# Side-chain changes in a minibinder against a DUF6794 protein

The surface that the binder covers on the DUF6794 domain-containing protein of *Rheinheimera pacifica* has two parts. One is a long, largely hydrophobic N-terminal helix that ends in acidic residues. The other is a patch where aromatic and aliphatic side chains lie beside polar and charged ones.

Target sequence: MNKVSMLVLAVFLSISMQAFGNAEDKSEEKLPQTLEQAVDRIVSNLKEDDKSTVKNTPFNNLIQYHHGWGTGIRNSFGLWGRNKELTVSICGPDECHPDDASMEIIYGVWNKLNGNDTRYKPNTEQP

Starting binder sequence: SKIEKIILIILAKNNMKQAKSFIAKYEKKEKQQFNFTKEDELRLKILKLIYKISKYLLIQALKMPD

Backbone model:
Amino acid sequence: MNKVSMLVLAVFLSISMQAFGNAEDKSEEKLPQTLEQAVDRIVSNLKEDDKSTVKNTPFNNLIQYHHGWGTGIRNSFGLWGRNKELTVSICGPDECHPDDASMEIIYGVWNKLNGNDTRYKPNTEQP
Amino acid sequence: SKIEKIILIILAKNNMKQAKSFIAKYEKKEKQQFNFTKEDELRLKILKLIYKISKYLLIQALKMPD
Repeated sequence: MNKVSMLVLAVFLSISMQAFGNAEDKSEEKLPQTLEQAVDRIVSNLKEDDKSTVKNTPFNNLIQYHHGWGTGIRNSFGLWGRNKELTVSICGPDECHPDDASMEIIYGVWNKLNGNDTRYKPNTEQP
Repeated sequence: SKIEKIILIILAKNNMKQAKSFIAKYEKKEKQQFNFTKEDELRLKILKLIYKISKYLLIQALKMPD
């Protein structure tokens, strides 16, 4: 590779890094406003290995994700008050604690991965 | 020329520095439970490629005669 070609490539990579940095700074995704939107976004973005792990988790063990994955969901989806539309979609006008709202999202992701309706609850009594 | 060598070294080092900063950010995100998306995976791959190519250009530039 000659000197001119190396210089052109180095400049191209510099421009690419600047464009990448600008796109990152401007990137701001609208928060999902419904349970279904939240579930669909997560499922569409999960890596295949992570989908397999979640799909194969027994329903009664999904609570294990409350402190790790659930914390990320609560914070990133605005469940602490910033996204009241999502909370109302999940829990109704009376709302619910962000802990419960995030678990409904996790249940919804599990259901979608297993081909069930979003709110399906196996082996549990309804409140 | 010496000028071409110097410019190439500066550009390659800057590209590596910027790419390395983003790589660290994405690798930290990758460690969070189920938080690493398909898009994040692609972005990390592209950043690693930019770093690798820029490192190659730096090595070649250091070999250039003055």

The 66-residue binder lays two helices along the target's N-terminal helix, while its connecting loop and the start of its second helix reach the patch around target Asn45, Tyr65 and Trp69. All structures and binding outcomes here are computed predictions, not measurements. Each variant is made from the running best, initially the starting design, and compared with it.

## L11Y/F22V/Q33F

In the binder's first helix, Leu11 contacts target Ala10 and Val11, and Phe22 covers target Met17, Phe20, Gly21 and Glu24. Gln33, in the loop, meets target Tyr65, Gly68 and Trp69. Changing all three is predicted to impair binding, and the starting design stays. Tyr11 adds target Ser14, but Val22 only grazes Met17 and Phe33 loses a hydrogen bond to the Trp69 backbone. Either loss could contribute.

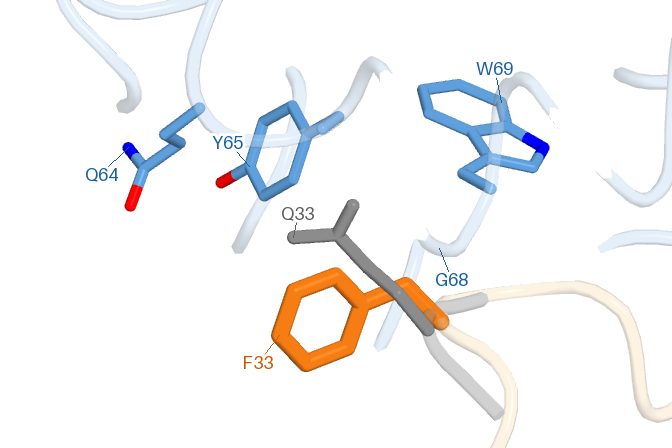
Q33F near target Tyr65, Gly68 and Trp69, with the old side chain gray, the new one orange and target residues blue. Each close-up shows one of several predicted models, with close polar atoms joined by dashes; some don't hold up in repeat predictions, and the text doesn't count them.

## F34L

Phe34 of the binder's loop sits among target Asp50, Thr53, Val54, Tyr65 and Trp69. With leucine there, predicted binding is stronger, and the variant becomes the running best. Leu34 keeps all these neighbours except Thr53, while binder Asn35 takes over from Gln33 against target Gly68 and Trp69. The smaller side chain may let the loop settle more favorably.

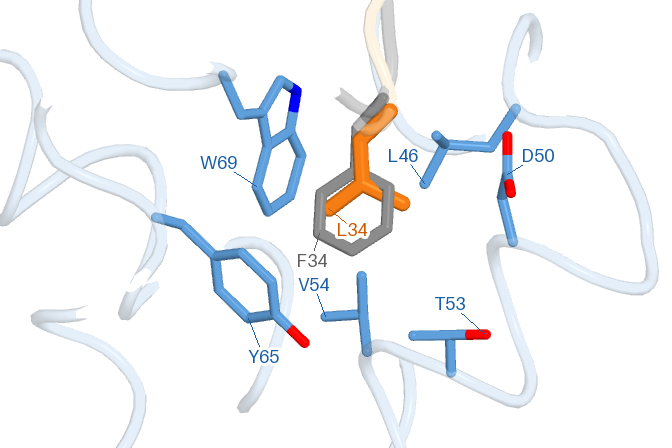
F34L among target Asp50, Thr53, Val54, Tyr65 and Trp69.

## Q33P/I53F/Q60E

Binder Gln33 now touches only target Tyr65. In the second helix, Ile53 meets target Leu9 and Leu13, and Gln60 meets target Met6. The combined change scores above the running best and is carried forward. Pro33 has no lasting contact, Phe53 rests on Leu13, and Glu60 and binder Tyr56 reach target Met1. Proline may stiffen the loop and phenylalanine may cover Leu13 better, but their effects cannot be separated.

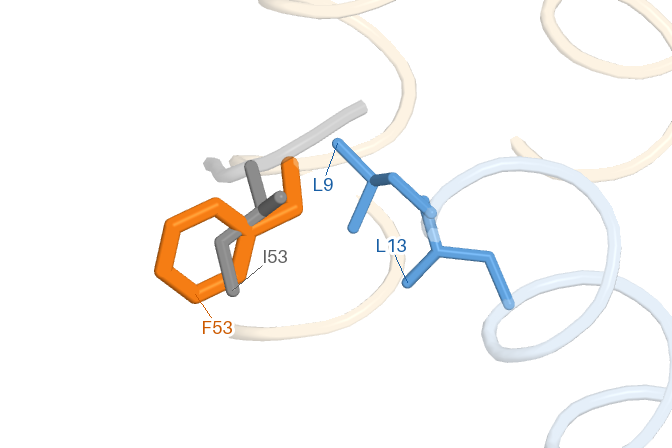
I53F beside target Leu9 and Leu13.

## L34S/L47N/E60D

Binder Leu34 occupies the pocket at target Val54, Tyr65 and Trp69. Along the second helix, Leu47 lies against target Met17 and Phe20, and Glu60 against Met1. Predicted binding is far weaker after these changes, which are dropped. The binder can no longer be placed reliably, so new contacts are unknown. Replacing two leucines with polar residues plausibly removes needed hydrophobic packing.

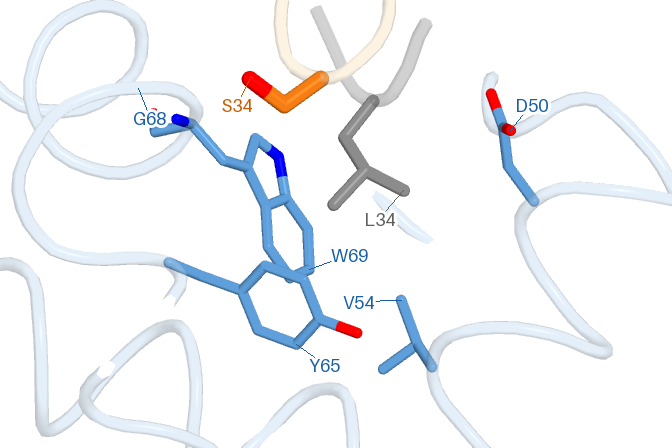
L34S, laid onto the earlier design's pose, near target Val54, Tyr65 and Trp69.

## R43K

Arg43, in the binder's second helix, leans on target Phe20 and forms a salt bridge with Glu24. Lysine is predicted to improve binding and joins the running best. It preserves both interactions, while binder Asn15 gains packing against target Ser14, and binder Phe22 against target Gly21. The slimmer cation may ease the fit, although its own contacts do not explain the gain.

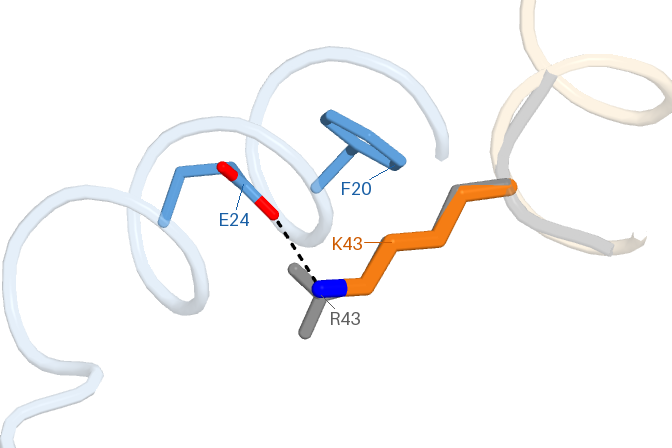
R43K beside target Phe20 and Glu24.

## F36M

The binder's loop residue Phe36 only brushes target Lys47 and Asp50. The methionine variant scores far below the running best and is set aside. Met36 is equally peripheral, but binder Asn35 loses target Trp69, and binder Lys38 loses its salt bridge to target Glu48. The ring may therefore support the loop's shape.

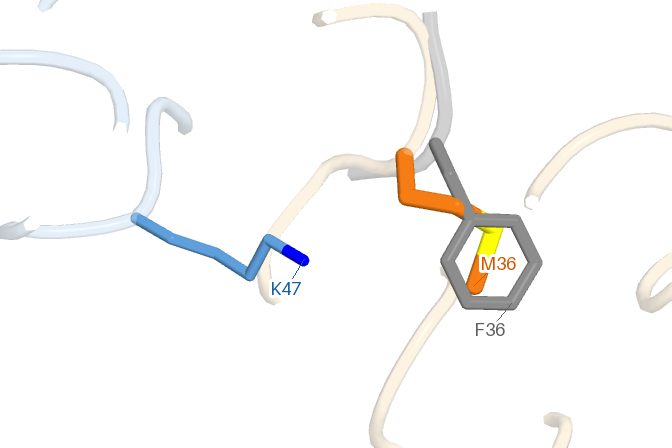
F36M near target Lys47.

## L47Q

In the running best, binder Leu47 rests against target Phe20. Glutamine is expected to reduce affinity greatly, so leucine stays. Gln47 hydrogen-bonds to the Phe20 backbone, while binder Asn15 and Phe22 lose target Ser14 and Met17, respectively. The new bond probably cannot repay the cost of placing an amide against a hydrophobic surface.

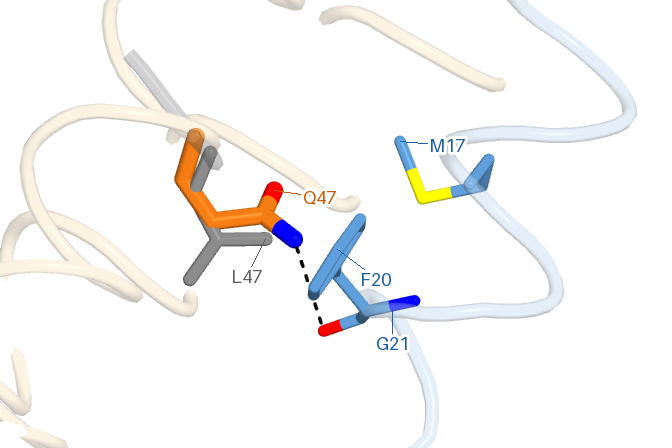
L47Q beside target Met17, Phe20 and Gly21.

## L34V/K43V/M64F

Binder Leu34 fills the aromatic pocket, Lys43 pairs with target Glu24, and Met64, near the C-terminus, touches target Lys3 and Met6. Together these changes are predicted to impair binding severely, and none is kept. Phe64 retains methionine's partners, but Val34 reaches only target Trp69, and Val43 touches target Phe20 without the salt bridge. An underfilled pocket and the missing charge are both plausible causes.

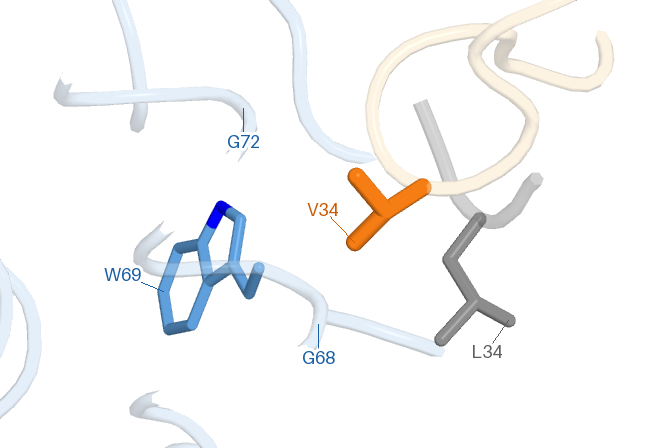
L34V, with the old binder laid onto the new pose, near target Gly68, Trp69 and Gly72.

## L8I/L47M/S54W

Leu8, in the binder's first helix, contacts target Met6 and Leu7. In the second, Leu47 meets target Phe20 and Ser54 skims Leu13. The variant scores far below the running best and is discarded. Ile8 and Met47 keep the same partners, and Trp54 spreads over target Ala10, Leu13 and Ser14. However, binder Glu4 loses target Lys3 and binder Phe22 loses target Met17, suggesting that the changes together shift the helices.

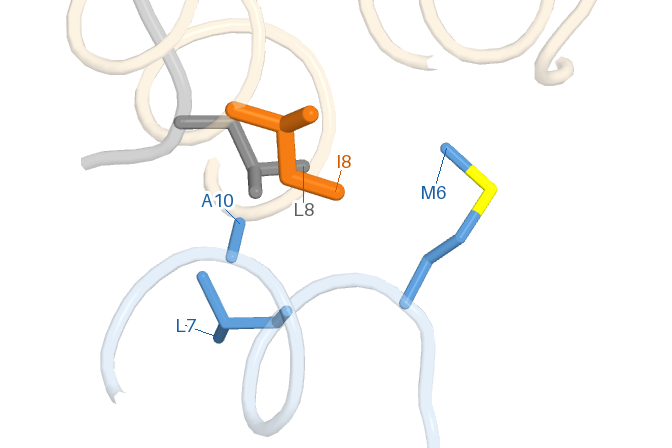
L8I beside target Met6, Leu7 and Ala10.

## L57E

Leu57, in the binder's second helix, lies against target Met6 and Ala10. With glutamate, predicted binding is much weaker, and leucine is retained. No dependable arrangement of the complex emerges. A likely reason is the cost of stripping water from a carboxylate that faces nonpolar side chains.

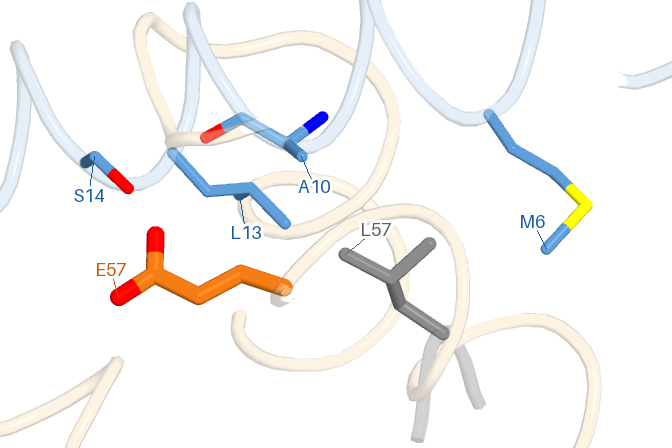
L57E, laid onto the earlier design's pose, near target Met6, Ala10 and Leu13.

## L34I

Binder Leu34 contacts target Asp50, Val54, Tyr65 and Trp69. Its isomer isoleucine is expected to reduce affinity sharply and is not adopted. Ile34 has the same neighbours, although binder Lys38 loses its salt bridge to target Glu48. Branching close to the backbone may strain the loop, as it might with valine, but the contacts hardly explain so large an effect.

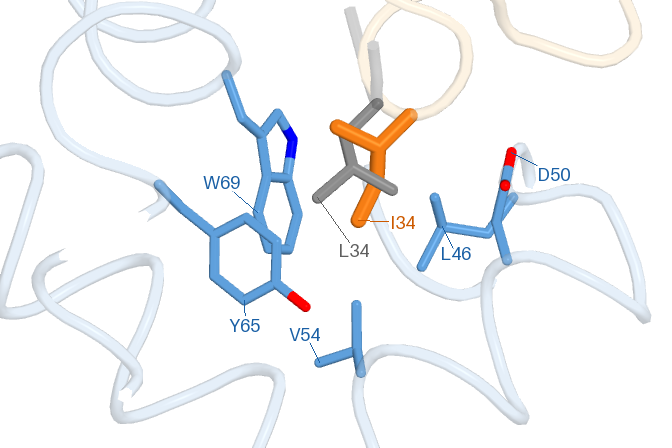
L34I among target Asp50, Val54, Tyr65 and Trp69.

## L8W

Binder Leu8 sits against target Met6 and Leu7. The tryptophan variant scores below the running best, which stands. Trp8 additionally reaches target Lys3, while binder Glu4 loses packing there and binder Asn15 loses packing on target Ser14. The large ring may crowd this end of the interface.

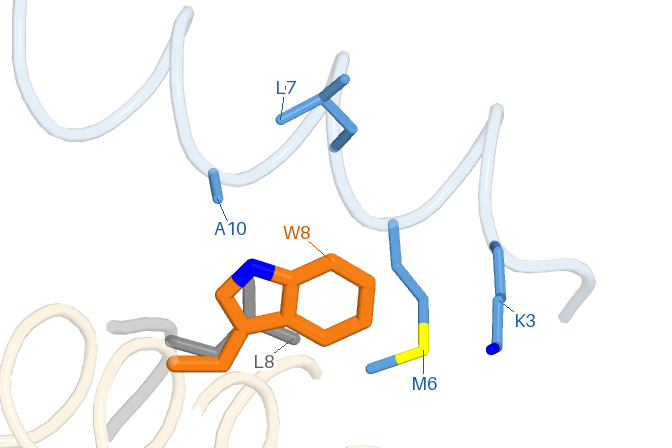
L8W beside target Lys3, Met6 and Leu7.

## L34M/K43Y/Y56R

These changes replace binder Leu34 in the pocket, Lys43 at target Phe20 and Glu24, and Tyr56 of the second helix at target Met1. Predicted binding is far weaker, and the variant is dropped. Met34 extends to target Leu46 and Thr53, Tyr43 keeps Phe20 but forfeits the salt bridge, and Arg56 finds no stable partner. As with K43V, the lost charge is a candidate cause that is never tested alone.

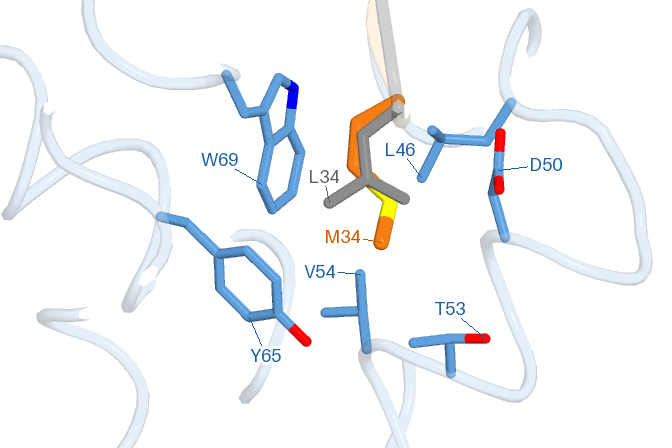
L34M among target Leu46, Asp50, Thr53, Val54, Tyr65 and Trp69.

## Q18R/F22V/E41L

In the binder's first helix, Gln18 touches target Met17, and Phe22 spans the target face from Met17 to Glu24. Glu41, in the second, grazes target Lys47. The combination is predicted to impair binding greatly and is not kept. Arg18 and Leu41 reproduce the old contacts, whereas Val22 again scarcely reaches Met17. Both variants containing F22V fare poorly, which implicates the missing ring without isolating it.

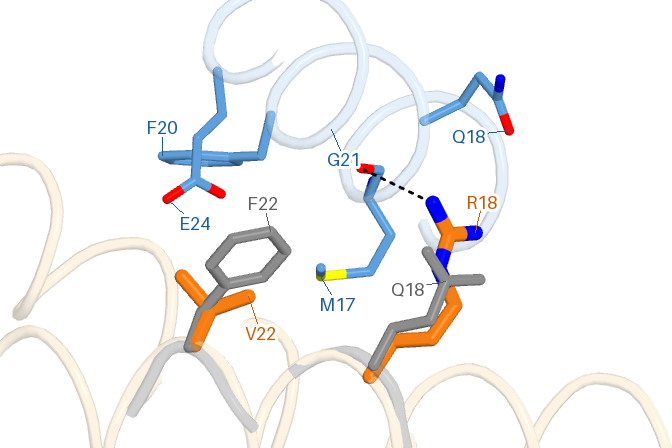
F22V and Q18R near target Met17, Phe20, Gly21 and Glu24.

## E41D

Binder Glu41 lies at the rim, just within reach of target Lys47. Aspartate leaves predicted binding essentially unchanged, and the running best stays. Asp41 makes no persistent contact, consistent with a position that contributes little directly.

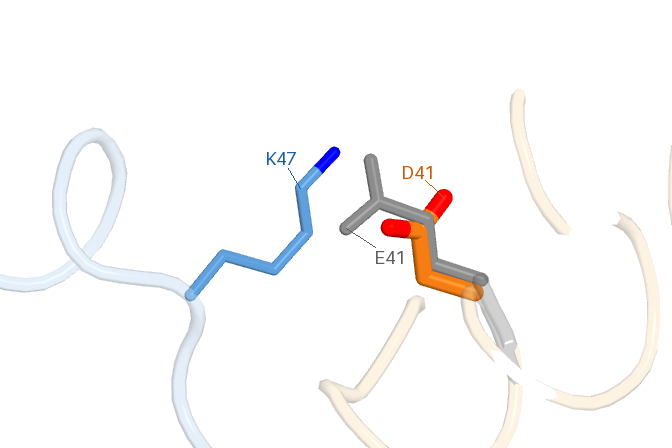
E41D near target Lys47.

## L8I/N15H/K38F

In the binder's first helix, Leu8 meets target Met6 and Leu7, and Asn15 hydrogen-bonds to target Ser14. Lys38, opening the second, shares a backbone hydrogen bond with target Asn45 and a salt bridge with Glu48. The variant scores far below the running best and is discarded. Ile8 loses Met6, His15 keeps the hydrogen bond and adds target Leu13 and Met17, and Phe38 only skims target Asn45 and Lys47. Losing the polar anchor at position 38 is a plausible cause, though the other changes may contribute.

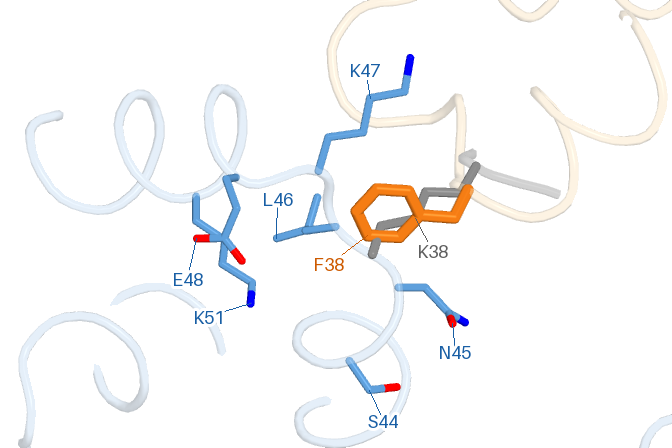
K38F near target Asn45, Lys47, Glu48 and Lys51.

## The resulting design

The overall best carries Q33P/F34L/R43K/I53F/Q60E. Its predicted binding is far stronger than that of the starting design, and its interface is modelled with confidence.

Final binder sequence: SKIEKIILIILAKNNMKQAKSFIAKYEKKEKQPLNFTKEDELKLKILKLIYKFSKYLLIEALKMPD

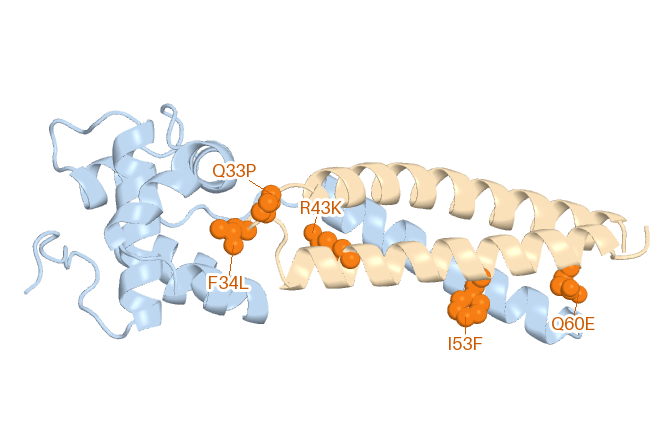
The final complex, with the target pale blue, the binder pale orange and side chains that differ from the start as orange spheres.

## What the target asks of a binder

Along the target's N-terminal helix, the predictions favor a hydrophobic binder face, with leucines at 8, 47 and 57 and, on evidence from combined changes only, phenylalanines at 22 and 53. Polar groups appear to belong where they have partners: binder Asn15 at target Ser14, binder Lys38 at target Glu48, and binder Lys43, preferred over arginine, at target Glu24.

In the binder's loop, the predictions favor leucine at 34 over phenylalanine or isoleucine for the pocket formed by target Val54, Tyr65 and Trp69. They also favor keeping binder Phe36 despite its slight contact. They disfavor polar or charged replacements at 47 and 57, tryptophan at 8, and combinations that remove the ring at 22 or the positive charge at 38 or 43.